# Single edits to a nanobody designed against the molybdopterin synthase sulfur carrier subunit

The target was the bacterial molybdopterin synthase sulfur carrier subunit.

Target sequence: MDIRIKLFATLRHGRGKELSISLEQGATPKDAIGMLEIAEKDIAILLINGRDGTLDQPLADGDIVAIFPPVGGG

Starting nanobody, numbered sequentially rather than by an antibody scheme: EVQLVESGGGLVQPGRSLTLSCAASGFIMSLGRRGWYRQAPGKQRELVAAIDGRIIVYADSVKGRFTISRDNAKNSIYLQMNSLRPEDTALYYCAARYPEPGAPRYWGQGTQVTVSS

Predicted starting complex, target first:
């Protein structure tokens, strides 16, 4: 199962803008961020195919996961 | 002591191929996450490809051109780089870590890949 990951802002540090990840059937965004070493606290918005998703939601082949970090506020 | 030793870099023309190798000692590659990173002049070090069990990740810019592979018996990983472009010019590093929270990441010294006419 192949998933495309789009990373934004500081999440690109050491990783780049877009990654392709091969996962087992039934895998979730939690498995993807684990492989990419992204801490859950560093995720503010997670989109699956442009819609709000959860870390425990099963992914499907060809899904696009977009991950945004918290906005640094004063 | 953990050591990761890269080899296989060089100067090549665009469109050519190279194979990078990374052999480990003091680290059991089959038990860890391991992969290739690269750092171009003036840029941050970025992930190129990584493997952990059956999970494989590629930077989008190299997918279809680069292939990561492993040989657990030789405690090694490889990066086959086909259709090289000038943009692939960088210092390529092997990296590995065990999956436990807080485990350190180990780095090799790097091998230079230069793609130029």
């Amino acid at each position: 199962m192949d998933i495309r990951i789009k990373l934004f802002a500081t999440l690109r540090h050491g990783r780049g803008k877009e990654l392709s990840i091969s996962l087992e059937q039934g895998a979730t965004p939690k498995d993807a961020i684990g492989m990419l070493e992204i801490a859950e606290k560093d995720i503010a918005i997670l989109l699956i195919n442009g819609r709000d998703g959860t870390l425990d939601q099963p992914l499907a082949d060809g899904d696009i996961v977009a991950i945004f970090p918290p906005v640094g506020g004063g | 002591e953990v050591q990761l030793v890269e080899s296989g870099g060089g100067l090549v023309q665009p469109g050519r191929s190279l194979t990078l190798s990374c052999a480990a000692s003091g680290f059991i590659m089959s038990l860890g996450r391991r992969g290739w990173y690269r750092q171009a002049p003036g840029k941050q070090r970025e992930l190129v490809a990584a493997i952990d069990g059956r999970i494989i990740v590629y930077a989008d810019s190299v997918k279809g051109r680069f292939t990561i592979s492993r040989d657990n018996a030789k405690n090694s990983i490889y990066l086959q780089m086909n259709s090289l472009r000038p943009e692939d010019t960088a210092l390529y590093y092997c990296a590995a870590r065990y999956p436990e929270p807080g485990a350190p990441r180990y780095w090799g010294q790097g091998t230079q890949v230069t793609v130029s006419s």

All structures and effects on binding described here were computed, so they are best read as plausible estimates rather than measurements.

Trial 1. With the starting nanobody as the parent, the CDR3 edit R97H was predicted to reduce affinity. Binder Arg97 had rested against Glu37, in a target loop, and formed a salt bridge with it. With histidine, the complex could not be modelled reliably. Histidine is shorter than arginine and mostly uncharged at neutral pH, so it probably could not sustain the ion pair. The parent was kept.

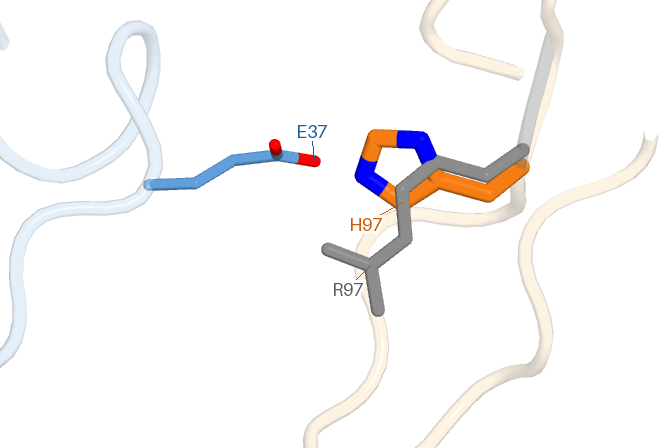
R97H is shown beside target Glu37, with the old side chain in gray, the new one in orange and the target residue in blue. Here and below, any dashes link polar atoms that lie close in one sampled model; the discussion ignores those that don't recur across predictions.

Trial 2. Predicted affinity fell sharply with D52V in CDR2. Binder Asp52 had lain against Met35, a helical residue of the target, and the variant had no dependable binding geometry. A nonpolar residue might seem a good partner for methionine, but valine branches at its beta carbon, and bulk so near the backbone may have fitted poorly. The edit was dropped.

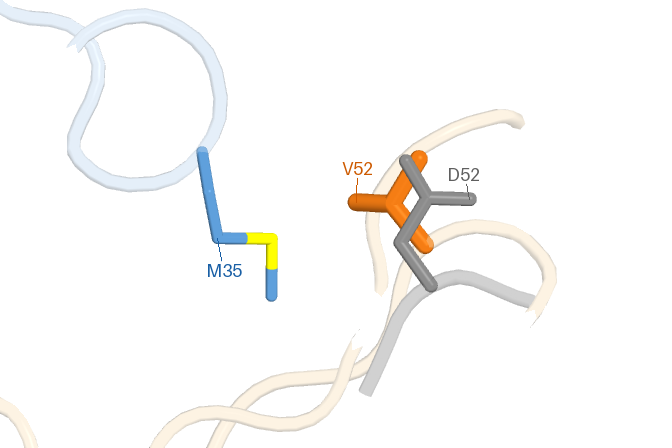
D52V is shown with target Met35.

Trial 3. The CDR2 edit V57N was computed to be strongly unfavorable. Binder Val57 had nestled against target Leu19, Ile21 and Met35, a hydrophobic patch formed by a strand and a helix. The variant could not be placed with confidence. Burying an amide costs its hydrogen bonds to water, and these nonpolar side chains presumably offered nothing in return. Val57 was retained.

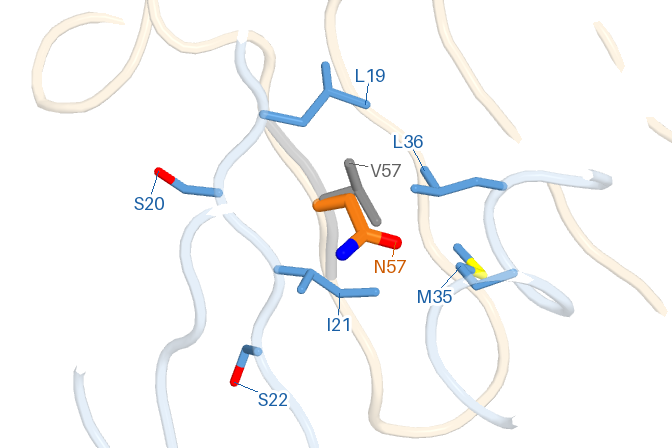
V57N, laid onto the parent's pose, is shown with target Leu19, Ile21, Met35 and their neighbors.

Trial 4. R54L, also in CDR2, left predicted affinity essentially unchanged. Binder Arg54 had leaned on target Glu24, and leucine did the same. Although arginine and glutamate carry opposite charges, the parent showed no salt bridge between them, which may explain why the charge was dispensable. The edit was not carried forward.

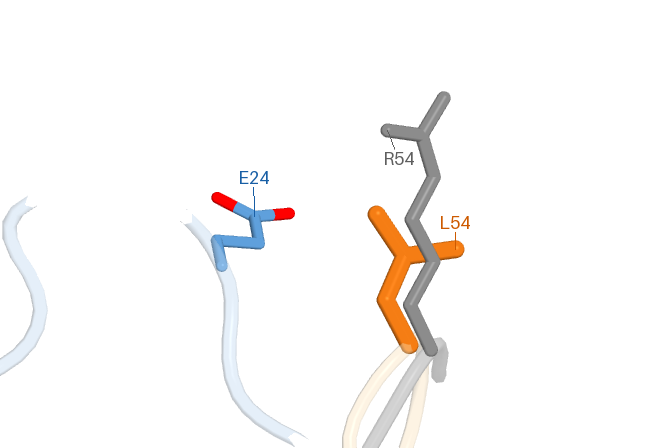
R54L is shown with target Glu24.

Trial 5. The R54G variant was predicted to bind about as tightly as the parent. Removing the side chain ended the contact with target Glu24 and left only a glancing approach to target Ser22. The contact with Glu24 therefore seemed to contribute little, and the parent stayed as it was.

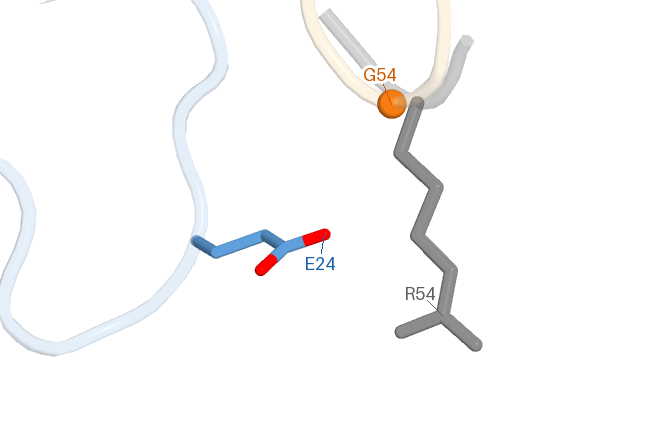
R54G is shown beside target Glu24.

Trial 6. V57I was expected to reduce affinity greatly. Where binder Val57 had fitted against target Leu19, Ile21 and Met35, isoleucine yielded no trustworthy complex. It preserves valine's hydrophobicity and branching and is only a methylene group larger. Read alongside trial 3, this suggested that the site was selective for size as well as polarity. The edit was discarded.

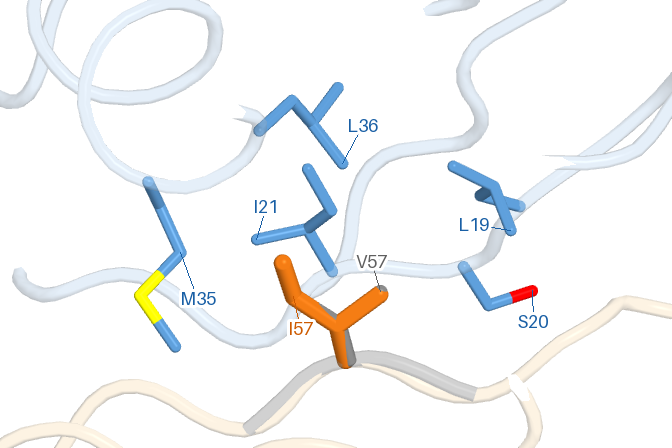
V57I is shown among target Leu19, Ser20, Ile21, Met35 and Leu36.

Trial 7. R54H was computed to be neutral. Histidine lay against target Glu24 much as arginine had. With leucine, glycine and histidine all tolerated, binder position 54 appeared largely indifferent to side-chain chemistry, and Arg54 remained in the parent.

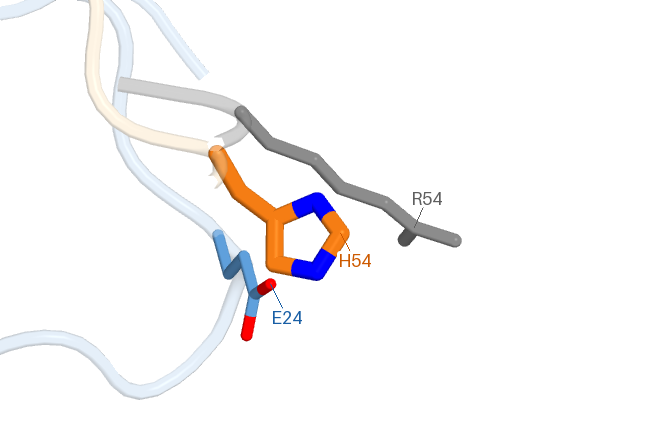
R54H is shown next to target Glu24.

Trial 8. With I55L in CDR2, the nanobody was predicted to bind far more weakly. Binder Ile55 had covered target Ile21, Leu23 and Met35, an extension of the patch beneath binder Val57. The variant's placement was too uncertain to assign contacts. Because leucine and isoleucine are isomers, the loss probably reflected where the side chain branched. Ile55 was kept.

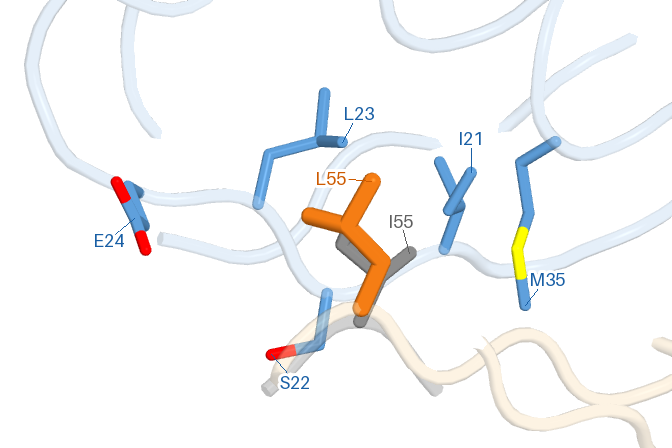
I55L is shown with target Ile21, Ser22, Leu23, Glu24 and Met35.

Trial 9. Predicted affinity held steady after M29F in CDR1. Neither methionine nor phenylalanine at this binder position made a persistent contact with the target, so the aromatic ring apparently had nothing to add to the interface. The edit was not adopted.

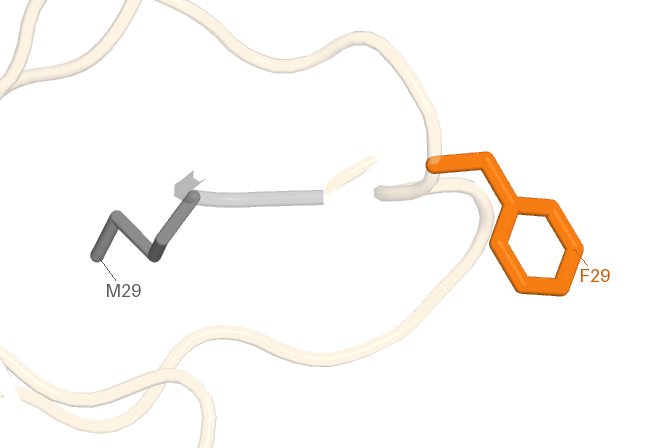
M29F is shown with the parent laid onto the variant's pose and no target residue near enough to draw.

Trial 10. The CDR2 edit Y58F made no appreciable difference to predicted affinity. Binder Tyr58 had been hydrogen bonded to target Ser20 backbone to backbone, a link that did not involve its hydroxyl group and that phenylalanine preserved. Binder Asp60 also gained a hydrogen bond to Ser20, without evident benefit. The parent was unchanged.

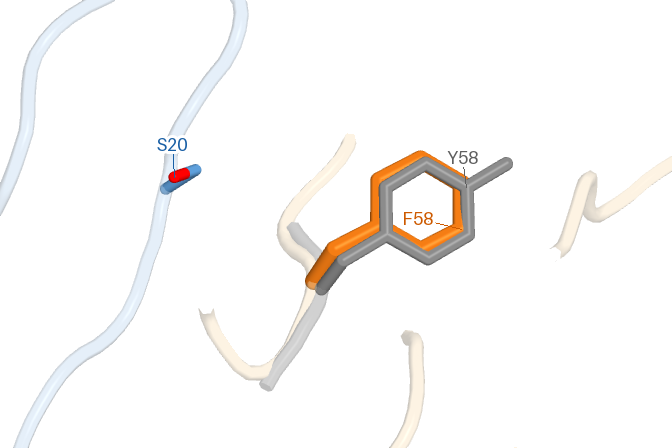
Y58F is shown with target Ser20.

Trial 11. A50S, in CDR2, caused a large fall in predicted affinity. Binder Ala50 had only grazed target Met35, yet the serine variant gave no reliable complex. So light a contact did not by itself explain the loss, although a hydroxyl group may have been costly to accommodate beside the hydrophobic patch. Ala50 was retained.

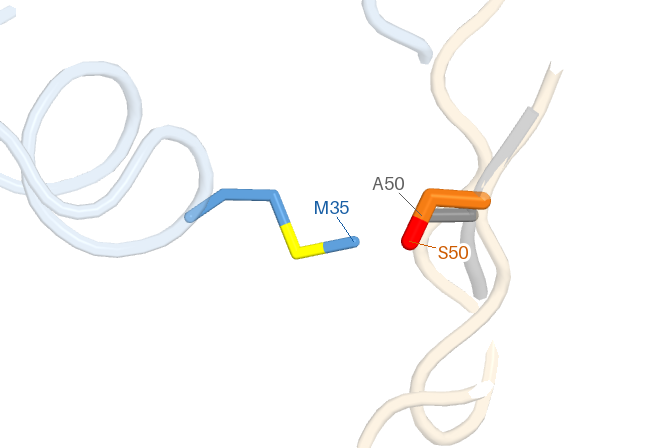
A50S is shown beside target Met35.

Trial 12. The CDR2 edit I51M was expected to enhance affinity. Both isoleucine and methionine merely brushed target Met35, so the contacts did not account for the gain. The flexible, unbranched side chain may have helped CDR2 settle into a suitable conformation. This variant became the parent.

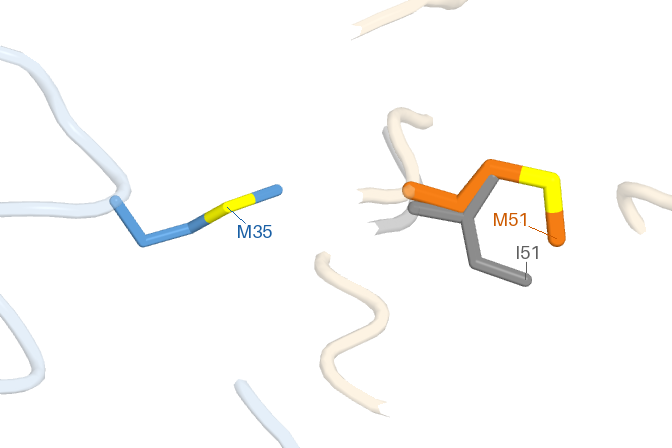
I51M is shown with target Met35.

Trial 13. Predicted affinity rose with D52L. Leucine lay against target Met35, as aspartate had, while contacts elsewhere shifted. Binder Arg33, in CDR1, moved its hydrogen bond from the backbone of target Gly34 to that of Met35 and, relative to the parent, gained close contact with Met35 and Glu37. Binder Leu47 lost its packing against target Arg15 and Leu19. A nonpolar side chain plausibly suited methionine better than a carboxylate did, but valine in trial 2 indicated that hydrophobicity was not enough. Leucine's longer reach and more distant branch point may have mattered, as may binder Met51, which the valine variant lacked. The I51M/D52L design became the parent.

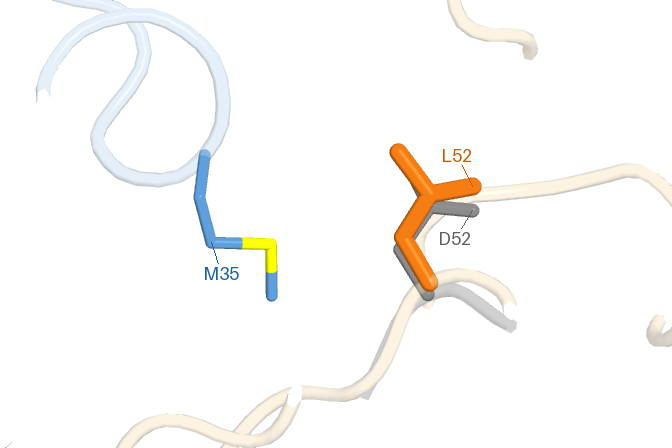
D52L is shown next to target Met35.

Trial 14. R105N, in CDR3, was computed to be highly unfavorable. Binder Arg105 had formed a salt bridge with target Glu37, whereas the short, neutral asparagine made no lasting contact with the target. Binder Leu47 regained contact with target Leu19, and binder Asp60 formed a salt bridge with target Arg4, but these changes did not compensate. As in trial 1, a long, positively charged side chain seemed important near Glu37. Arg105 was kept.

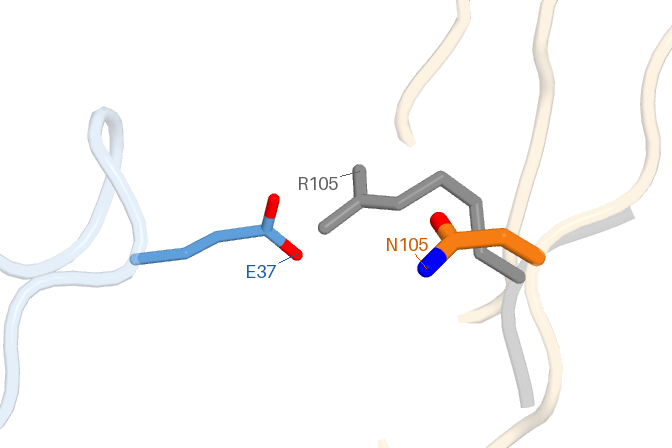
R105N is shown with target Glu37.

Trial 15. After the CDR2 edit A59I, the nanobody was predicted to bind more weakly. Binder Ala59 had lightly touched target Glu18 and Leu19. Isoleucine also reached the target loop residues Arg15 and Gly16, but all its contacts remained marginal. The added bulk may have crowded the neighboring backbone pairing without finding a snug fit of its own. The edit was dropped.

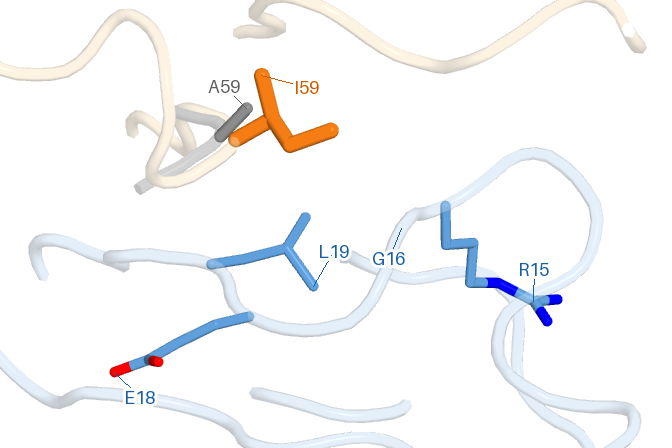
A59I is shown with target Arg15, Gly16, Glu18 and Leu19.

Trial 16. I55L, now made in the I51M/D52L parent, lowered predicted affinity steeply. Binder Ile55 had contacted target Leu23 and Met35 in this parent, and leucine kept Leu23 but lost Met35. A salt bridge gained between binder Asp60 and target Arg4 did not offset the loss. The result supported the inference from trial 8 that isoleucine's shape was needed to span the patch, and Ile55 stayed.

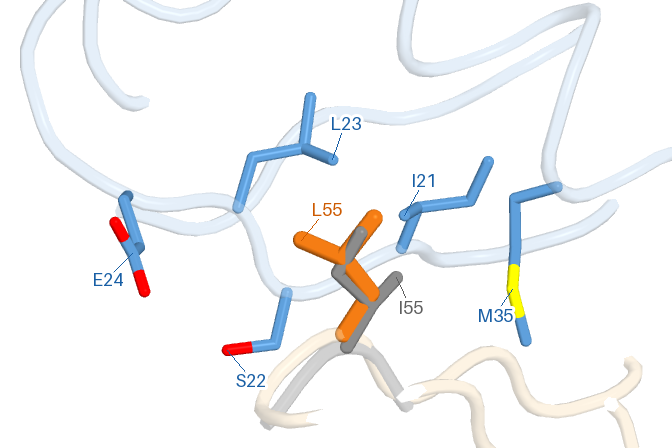
I55L is shown among target Ile21, Ser22, Leu23, Glu24 and Met35.

Trial 17. V57S was expected to reduce affinity severely. Binder Val57 still sat against target Leu19, Ile21 and Met35 in the parent, while the serine variant had no well-defined position on the target. Small and polar, serine probably left the hydrophobic site poorly filled. Valine, which had also outperformed asparagine and isoleucine, was retained.

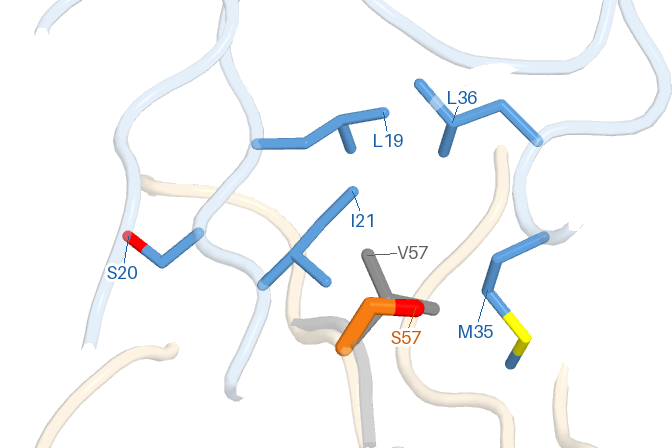
V57S, laid onto the parent's pose, is shown with target Leu19, Ile21, Met35 and nearby residues.

Trial 18. The CDR1 edit R34V was computed to be favorable. Neither arginine nor valine at this binder position contacted the target consistently, so the contacts offered no explanation. An indirect effect was possible, such as better packing within the nanobody that steadied the adjacent Arg33. The edit was carried forward.

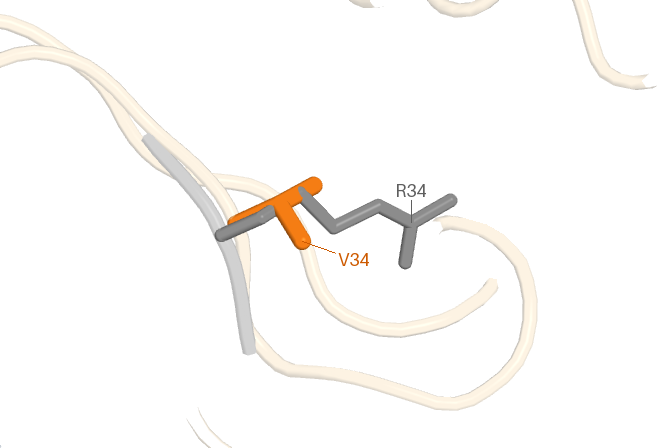
R34V is shown with no target residue close enough to draw.

The best design overall was R34V/I51M/D52L. It was predicted to bind far more tightly than the starting nanobody, and its interface was modelled with confidence.

Final sequence: EVQLVESGGGLVQPGRSLTLSCAASGFIMSLGRVGWYRQAPGKQRELVAAMLGRIIVYADSVKGRFTISRDNAKNSIYLQMNSLRPEDTALYYCAARYPEPGAPRYWGQGTQVTVSS

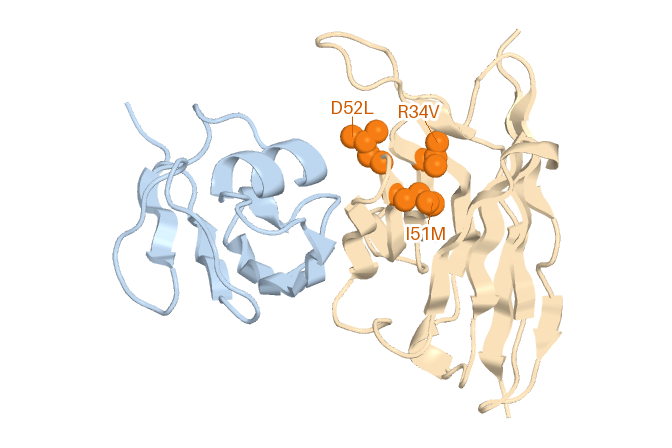
The whole final complex is shown with the target in pale blue, the binder in pale orange and the side chains changed by R34V/I51M/D52L as orange spheres.

Taken together, the predictions favored a binder with closely fitted nonpolar side chains over target Leu19, Ile21, Leu23 and Met35. Binder Leu52, Ile55 and Val57 filled this role, with the small Ala50 alongside. Binder Met51 and Val34 were also preferred, presumably for indirect reasons. Around target Glu37, the predictions favored long, positively charged side chains: binder Arg33, Arg97 and Arg105 all formed salt bridges with it, and the replacements tried at 97 and 105 lowered predicted affinity.

Backbone hydrogen bonds aligned the modelled partners, joining binder Ile56, Tyr58 and Asp60 to the target strand at Ser22, Ser20 and Glu18, respectively, and binder Leu47 to target Gly14. The framework residues Asp60 and Lys63 added salt bridges to target Arg4 and Asp2, although their contribution was not tested directly. Binder positions 29, 54 and 58 tolerated the replacements tried.

The predictions argued against polar residues at binder positions 50 and 57, extra bulk at 57 and 59, and loss of charge near target Glu37. They also disfavored leucine at 55 and, at least in the starting background, valine at 52, which suggested that this target's hydrophobic patch called for a matching shape as much as for nonpolar chemistry.